# Substitutions in a minibinder against nicotine blue oxidoreductase

The target is nicotine blue oxidoreductase from Mycobacteriales, or possibly one domain of it.

Target sequence: MSVSGVLLAAGAGARYGQPKVDAEGGRWLRLAVSALHDGGCGDVVVVLGAAVVDVPQPARAVVAERWADGVSASVRAGLLALPATTEYAVLTTVDTPDIGAAAVRRVLAAARSSDSGLARARYGQRPGHPVVIARRHWPQLLEVLSGDEGAGPFLRARDDVIAVDCGDLGSGIDFDER

Starting binder sequence: VSSPEDIISEAELEEARRGLSAKGGPKATAERLEKLAVKALYRMVRTDDPEEAERLRELARRLVARRDRILDAQ

This is the structural model for those sequences.
């Protein structure tokens, strides 16, 4: 089973006061990589931008050269860095350090068991990360990526995305301020 | 995937390899590069040949990298 994680970590963290890859001495980055790896991703790609840092094993880094255009550039760079044989991409962000491997496992299992191969975590009524996208959907996702939008518009346009209740596993809230 | 025109053709593969400069200047070239990258990915997800899939993924990555360089020069 070939599953790759894409960790979106390119932002400048303006309201946080520093790039979030450096948050708590790199602890947020380490937590997010562990969540993906321990959650079932045999390949973990960290998408960097504003700050370029060494990434923890077993992750590897790519740089989104146009990170400043918005998160769409980071998603594009991450997906294009995955092996062509990857069956599922798991998208997360460094912004939600309380989301761990259990949420990744749950959402990945839901995508694998669905006809669509599409699942995303829900925290209460609010959709969030992780997001799981089967390989067959990547061209359509890249076709519609724009601006500061990630996979959200693509997922919202569909009626077959599995909403996976993860409210017991974390808040799913972006930590945008210190 | 919707139709055969969404999938990169052999003629379009050759266009991508030659290095392309669309009429209408750099913006039109960047738009064409992005379209070809998406078309290459549509072919990538349909092929049963993992070596072809990897070649198409890398082509798409290179096309986007060229698009990005053109946009950075503006």
């Amino acid at each position: 089973m070939s599953v790759s994680g894409v960790l979106l970590a390119a932002g400048a963290g303006a309201r946080y006061g520093q790039p979030k890859v450096d948050a708590e001495g790199g602890r947020w980055l380490r937590l997010a990589v562990s969540a993906l790896h321990d959650g079932g991703c045999g390949d973990v790609v960290v998408v960097l931008g504003a700050a370029v840092v060494d990434v923890p094993q077993p992750a590897r880094a790519v740089v989104a050269e146009r990170w400043a255009d918005g998160v769409s550039a980071s998603v594009r760079a991450g997906l294009l860095a995955l092996p062509a044989t990857t069956e599922y991409a798991v998208l997360t962000t460094v912004d939600t350090p309380d989301i761990g491997a259990a949420a990744v496992r749950r959402v990945l299992a839901a995508a694998r068991s669905s006809d669509s191969g599409l699942a995303r975590a829900r925290y209460g009524q609010r959709p969030g990360h992780p997001v799981v996208i089967a390989r067959r959907h990547w061209p359509q996702l890249l076709e519609v990526l724009s601006g500061d939008e990630g996979a959200g518009p693509f997922l919202r346009a569909r009626d077959d995305v599995i909403a996976v209740d993860c409210g017991d596993l974390g808040s799913g809230i972006d930590f945008d301020e210190r | 995937v919707s139709s055969p025109e969404d999938i990169i053709s052999e003629a379009e593969l050759e266009e991508a390899r030659r290095g392309l400069s669309a009429k209408g200047g750099p913006k039109a070239t960047a738009e064409r590069l992005e379209k070809l990258a998406v078309k290459a990915l549509y072919r990538m997800v349909r092929t049963d040949d993992p070596e072809e899939a990897e070649r198409l993924r890398e082509l798409a990555r290179r096309l986007v990298a060229r698009r990005d360089r053109i946009l950075d020069a503006q």

All structures and binding effects described here are computed predictions; none come from measurements.

## E34F+Y42W

The starting design is the first baseline. In the binder's second helix, Glu34 forms a salt bridge with target Arg76, while Tyr42 rests on target Pro139 and hydrogen-bonds to Glu143.

Against the baseline, E34F+Y42W loses heavily on predicted affinity. No reliable bound arrangement emerges. Phenylalanine has no charge and tryptophan no hydroxyl, so the loss of either polar contact could be responsible.

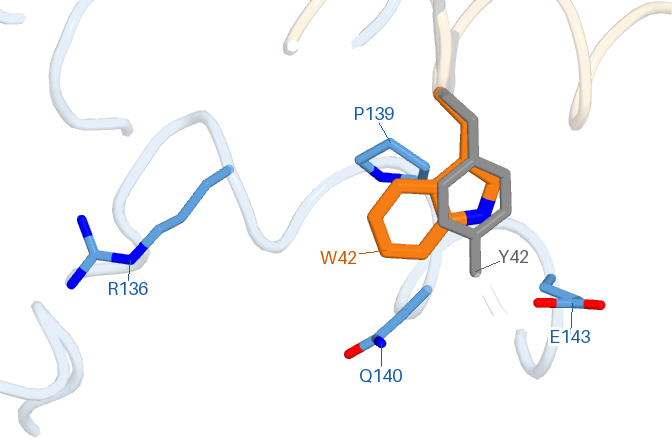
Y42W on the baseline pose near target Arg136, Pro139, Gln140 and Glu143, with the old side chain gray, the new one orange and target residues blue. The close-ups each come from a single predicted structure, whose polar contacts are dashed; the text goes by what most predictions agree on, which may be fewer bonds.

## V38M+V45Y+V64E

Three binder valines change. Val38 lies against target Glu143, Val45 against Arg135, Arg136 and Pro139, and Val64, in the third helix, against Arg76 and Leu80.

This candidate is expected to weaken the complex greatly, and its placement is uncertain. Methionine and tyrosine may need more room than these sites offer, while glutamate could put a charge against the target's nonpolar Leu80.

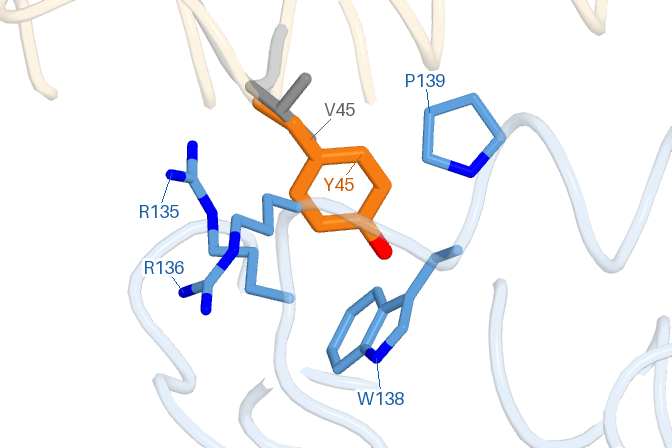
V45Y on the baseline pose, with target Arg135, Arg136, Trp138 and Pro139.

## E34K+L41A+R57E

Binder Glu34 pairs with target Arg76, and Leu41 contacts target Leu80, Pro139 and Leu142. In the third helix, binder Arg57 hydrogen-bonds to the target backbone at Leu80 and Leu82 and lies across Pro83 and Ala84.

Predicted binding is sharply down, with no dependable model of the complex. Two charge reversals accompany a loss of hydrophobic surface, and their effects cannot be separated.

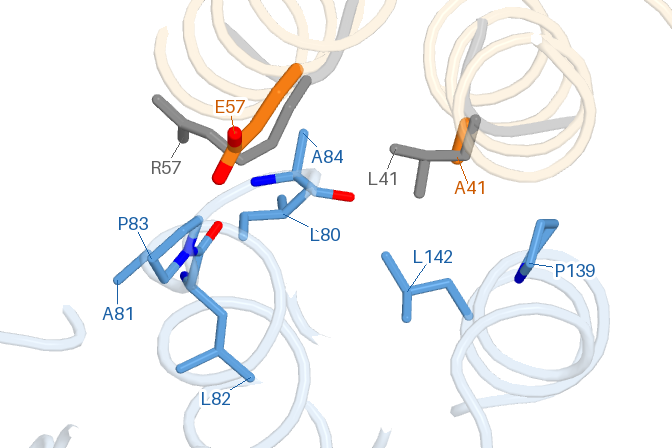
R57E and L41A on the baseline pose, with target residues including Leu80, Leu82, Pro139 and Leu142.

## L41N+L71M

Binder Leu41 sits among target Leu80, Pro139 and Leu142. Leu71, near the end of the third helix, touches target Arg66.

With L41N+L71M, binding is likely to be much poorer. The binder cannot be placed with confidence. Asparagine is the more obvious suspect, because its amide would give up water for a nonpolar patch, although methionine may contribute.

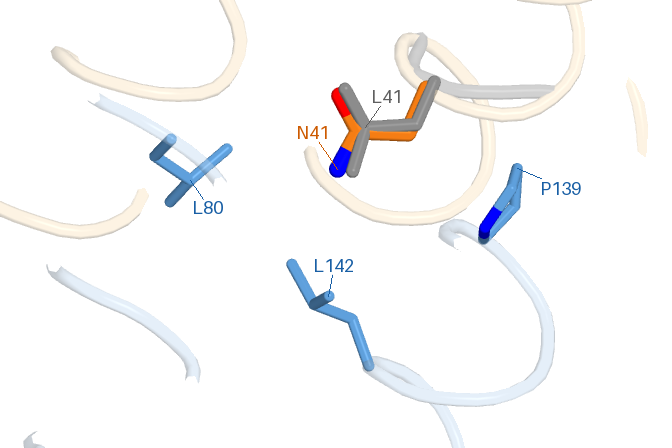
L41N on the baseline pose, with target Leu80, Pro139 and Leu142.

## E54D+R57G+D68E

Binder Glu54 hydrogen-bonds to the backbone of target Ala84, Arg57 covers the target stretch from Leu80 to Ala84, and Asp68 contacts target Arg66.

In the prediction, these substitutions seem to hurt binding badly, leaving the pose unresolved. Both acids keep their charge but change their reach. Glycine removes a whole contacting side chain and tends to destabilize helices, making it a plausible cause.

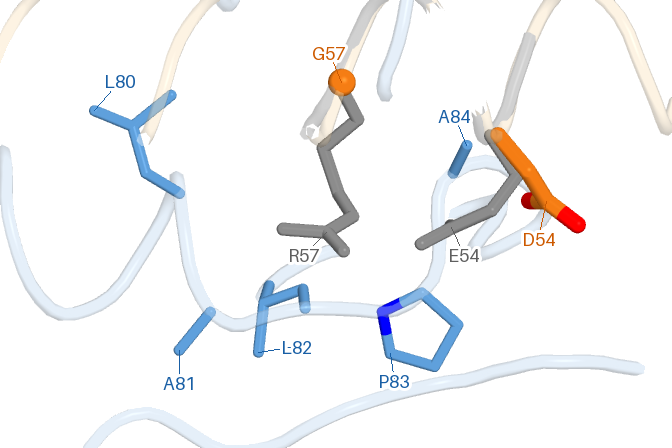
R57G and E54D on the baseline pose, with target Leu80 through Ala84.

## V45I+D72R

Binder Val45 nestles against target Arg135, Arg136 and Pro139, and Asp72 makes a salt bridge with target Arg66.

The candidate falls far behind the baseline on predicted affinity and has no trustworthy pose. Isoleucine adds just one carbon, whereas arginine turns attraction to the target's Arg66 into possible repulsion. Crowding at binder position 45 still cannot be excluded.

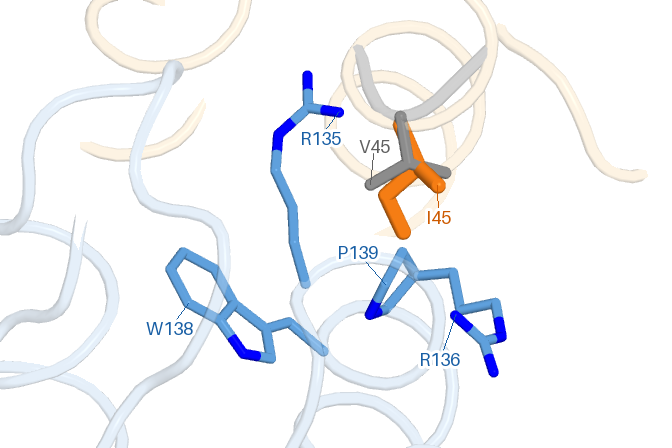
V45I on the baseline pose, with target Arg135, Arg136, Trp138 and Pro139.

## V38R+R61W+D68Q

The binder's Val38, Arg61 and Asp68 lie against target Glu143, Leu80 and Arg66, respectively.

These substitutions are expected to leave the complex far weaker, with its geometry undetermined. Arginine might seem a natural partner for the target's Glu143, but opposite charges help only if the side chains fit. Bulk at binder position 38 or 61 may be the obstacle.

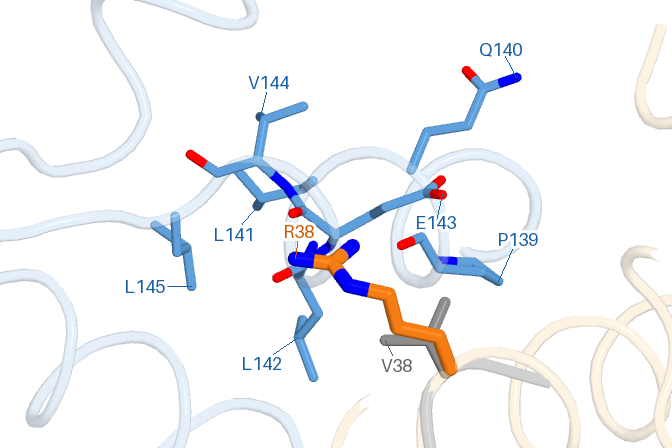
V38R on the baseline pose, with target Pro139 through Leu145.

## Y42V+V64E

Binder Tyr42 engages target Pro139 and Glu143, while Val64 contacts target Arg76 and Leu80.

The call for Y42V+V64E is a steep drop in predicted binding. No convincing complex emerges. Valine lacks both the ring and the hydroxyl of tyrosine. V64E has now appeared in two poor candidates, which suggests, without isolating the effect, that a charge beside target Leu80 is costly.

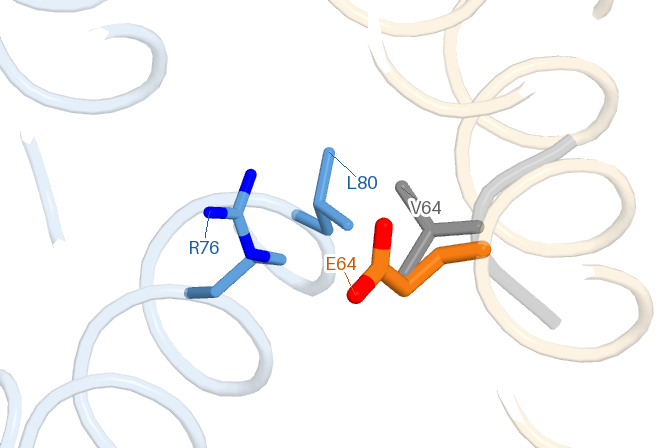
V64E with target Arg76 and Leu80.

## L41F+R67K

Binder Leu41 contacts target Leu80, Pro139 and Leu142. Binder Arg67 lies near two like charges, target Arg66 and Arg76.

If both substitutions are made, binding is likely to be far poorer, and the pose becomes unreliable. Lysine retains the positive charge and phenylalanine the hydrophobicity. Since candidates with alanine, asparagine and phenylalanine at binder position 41 all fare badly, leucine's particular shape may matter.

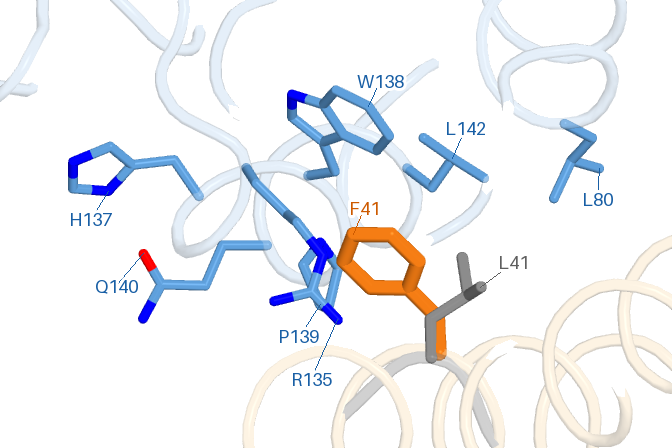
L41F on the baseline pose, with target residues including Leu80, Trp138, Pro139 and Leu142.

## E34T+D72S

Binder Glu34 and Asp72 form salt bridges with target Arg76 and Arg66, respectively.

Replacing both seems to hurt predicted binding severely. The binder adopts a different pose, in which Thr34 only grazes target Ile173 and Ser72 has no consistent partner. The two bridges may help hold the original orientation, and little takes their place at these positions.

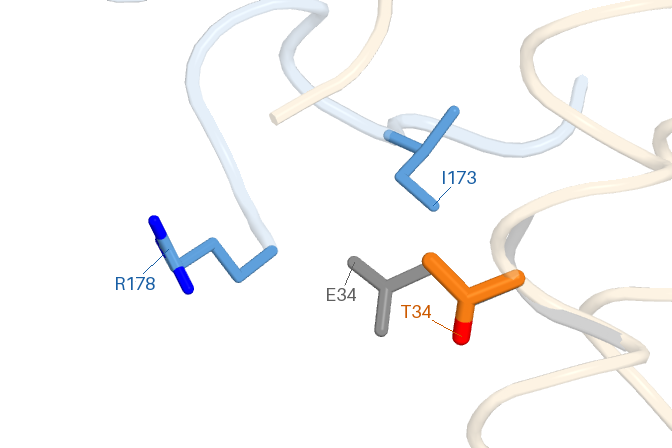
E34T with target Ile173 and Arg178, the baseline binder superimposed on the candidate's pose.

## M44Y+R57F+R61M

Binder Met44 touches target Ala84 and makes a backbone hydrogen bond with Arg135. Binder Arg57 bonds to the target backbone at Leu80 and Leu82, and Arg61 leans on target Leu80.

This candidate loses by a wide margin on predicted affinity. Without a credible pose, contacts cannot explain the result. Two new rings near target Ala84 might crowd each other, or removing both arginines might cost too many hydrogen-bond donors.

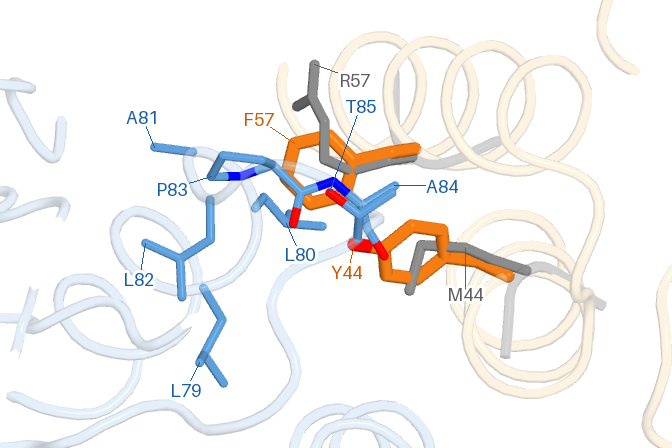
R57F and M44Y on the baseline pose, with target Leu79 through Thr85.

## E34Y+R55E+D72A

Binder Glu34 and Asp72 supply the bridges to target Arg76 and Arg66. Binder Arg55 makes no lasting contact with the target.

The combination is expected to leave binding strength about unchanged, so the baseline stays. The pose differs, however: Tyr34 rests on target Ile173, while Glu55 and Ala72 have no consistent partners. The ring may compensate for the lost bridges by covering more of Ile173 than threonine does. Similar predicted affinities can thus conceal different interfaces.

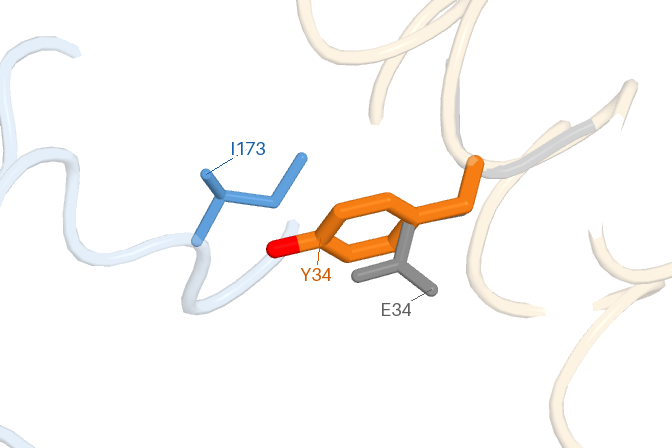
E34Y with target Ile173, the baseline binder superimposed on the candidate's pose.

## R57D+D68Y

Binder Arg57 hydrogen-bonds to the target backbone at Leu80 and Leu82, and Asp68 sits against target Arg66.

Computed binding is down by a large amount, and no clear pose is found. Aspartate is short and would bring negative charge toward backbone carbonyl oxygens, while tyrosine may crowd the target's Arg66. Either could account for the decline.

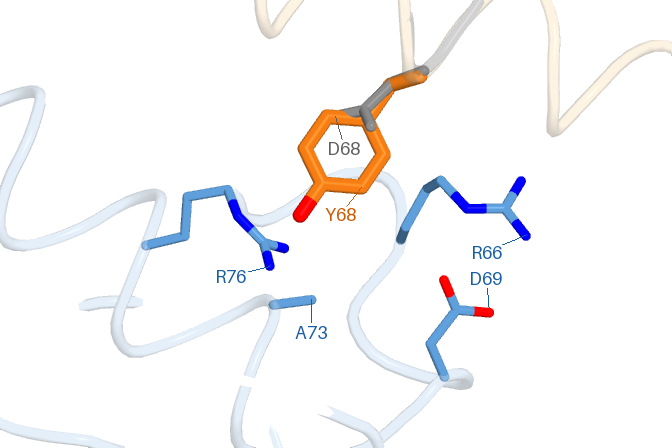
D68Y on the baseline pose, with target Arg66, Asp69, Ala73 and Arg76.

## V38N+R57H+D68V

Binder Val38 touches target Glu143, Arg57 spans target Leu80 to Ala84, and Asp68 adjoins target Arg66.

With these substitutions, binding is likely to be much poorer, and the binder's position is uncertain. Histidine may be too short to cover arginine's site. Asparagine and valine also change the polarity of their positions, so the cause remains open.

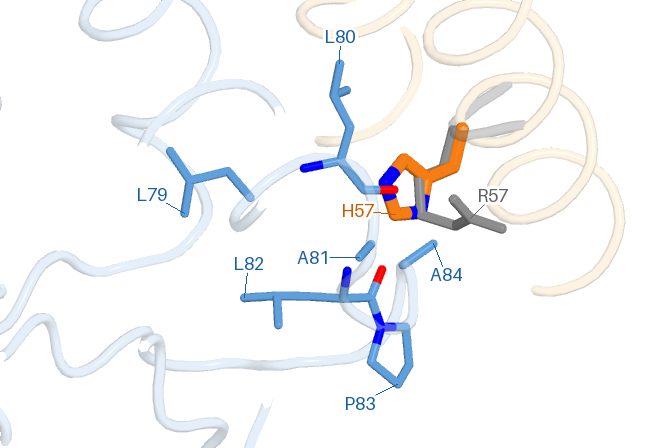
R57H on the baseline pose, with target Leu79 through Ala84.

## D68M+D72N

Both binder aspartates meet target Arg66, Asp68 through packing and Asp72 through a salt bridge.

D68M+D72N seems to hurt predicted binding greatly and yields no reliable complex. Neutralizing both acids could weaken attraction to the target's arginine, or the longer methionine could fit poorly. This candidate does not distinguish the two explanations.

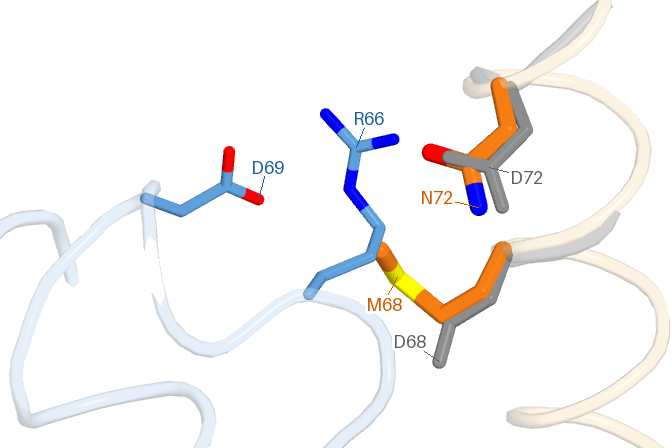
D68M and D72N on the baseline pose, with target Arg66 and Asp69.

## Y42K+E54Q+A60Y

Binder Tyr42 contacts target Pro139 and Glu143, Glu54 bonds to the backbone of target Ala84, and Ala60 just brushes target Leu80.

Against the baseline, the candidate loses substantially on predicted affinity, and its pose is unresolved. Lysine could pair with the target's Glu143 but offers no flat face to Pro139. Tyrosine may also overfill the space at binder position 60.

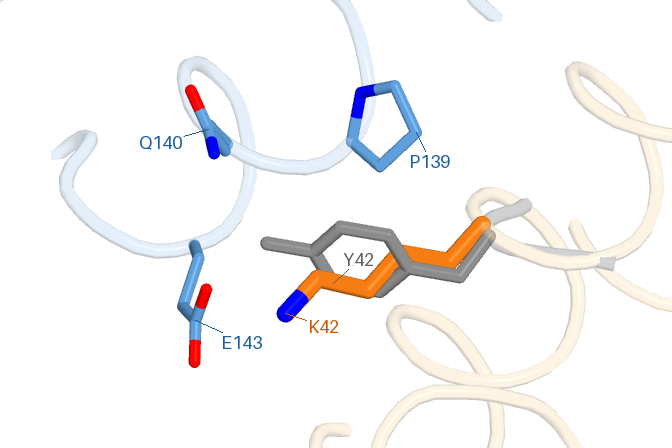
Y42K on the baseline pose, with target Pro139, Gln140 and Glu143.

## E54S+R57Y+D68S

Binder Glu54 bonds to the backbone of target Ala84, and Asp68 contacts target Arg66. Between them, Arg57 bonds to the target backbone at Leu80 and Leu82 and covers Pro83 and Ala84.

E54S+R57Y+D68S is expected to strengthen the complex, and it becomes the baseline.

Tyr57 hydrogen-bonds to the backbone of target Leu79 and Leu82 and fits against Leu80, Leu82, Ala84 and Trp138. The serines make only glancing contacts, Ser54 with target Ala84 and Ser68 with Arg66. Binder Arg61 gains a bond to the backbone of target Leu80, and binder Met44 shifts its packing from target Ala84 to Arg135. Binder Leu41 loses contact with target Leu80 and Leu142.

The ring's reach into a hydrophobic site is a plausible source of the gain, but the serines may help by making room. The poor result of M44Y+R57F+R61M suggests that a ring here needs suitable neighbors.

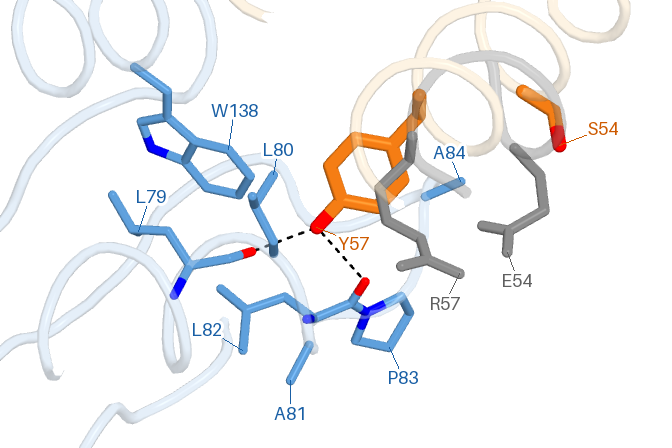
R57Y and E54S with target Leu79 through Ala84 and Trp138.

## Y57F+D72N

In the new baseline, binder Tyr57 bonds to the backbone of target Leu79 and Leu82 while packing against Leu80, Leu82, Ala84 and Trp138. Binder Asp72 bridges to target Arg66 but also lies near the like-charged Glu65.

Predicted binding is up, and both substitutions are kept.

Phe57 gives up the hydrogen bonds but still contacts target Leu80, Ala84 and Trp138, suggesting that the hydroxyl is dispensable. Binder Arg61 gains a bond to the backbone of target Leu82 while losing its packing on Leu80, and binder Tyr42 adds packing against target Glu143. Asn72 hydrogen-bonds to target Arg66 and presumably avoids repulsion from Glu65.

Neither substitution can be credited alone. Phe57 and Asn72 each appear in an earlier, much poorer candidate, so their value seems to depend on the accompanying residues.

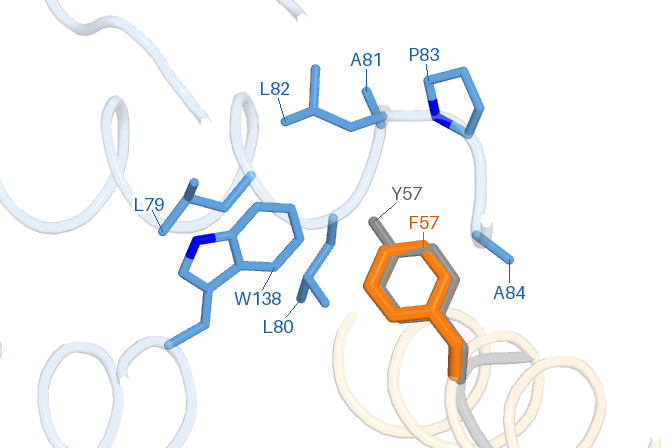
Y57F with target Leu79 through Ala84 and Trp138.

## The resulting design

The best design carries E54S+R57F+D68S+D72N relative to the start. It is predicted to bind far better than the starting design, with a confidently modelled interface.

Final binder sequence: VSSPEDIISEAELEEARRGLSAKGGPKATAERLEKLAVKALYRMVRTDDPEEASRLFELARRLVARRSRILNAQ

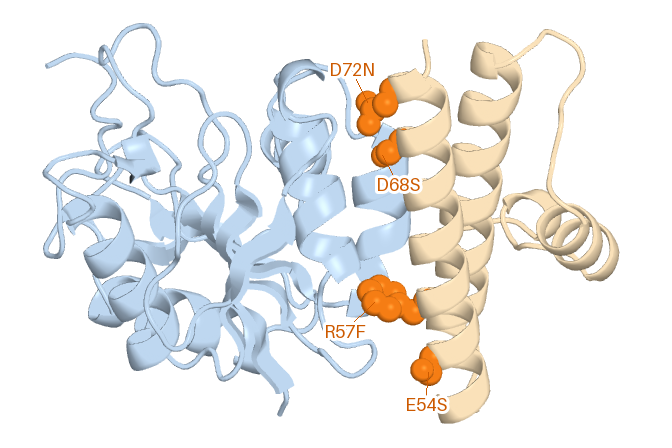
The final complex, with the target pale blue, the binder pale orange and side chains that differ from the start as orange spheres.

## What the predictions favor

At the target's Leu80, Ala84 and Trp138, the predictions favor an aromatic ring at binder position 57, with Arg61 alongside to bond to the target backbone. Small serines at binder positions 54 and 68 accompany this arrangement.

Around target Pro139, they favor keeping the binder's Val38, Leu41, Met44 and Val45 for nonpolar packing, and Tyr42 for both its ring and its hydrogen bond to target Glu143. Target Arg76 is met by binder Glu34 and Val64, and target Arg66 by binder Leu71 and the neutral, polar Asn72. Two like-charge pairs remain: binder Asp6 near target Glu143, and binder Arg67 near target Arg76.

The predictions argue against acids at binder positions 57 and 64, glycine or histidine at 57, a positive charge at 34 or 72, and changes of size or polarity facing the target's Pro139. Because every candidate combines substitutions, these preferences are inferences from groups of changes.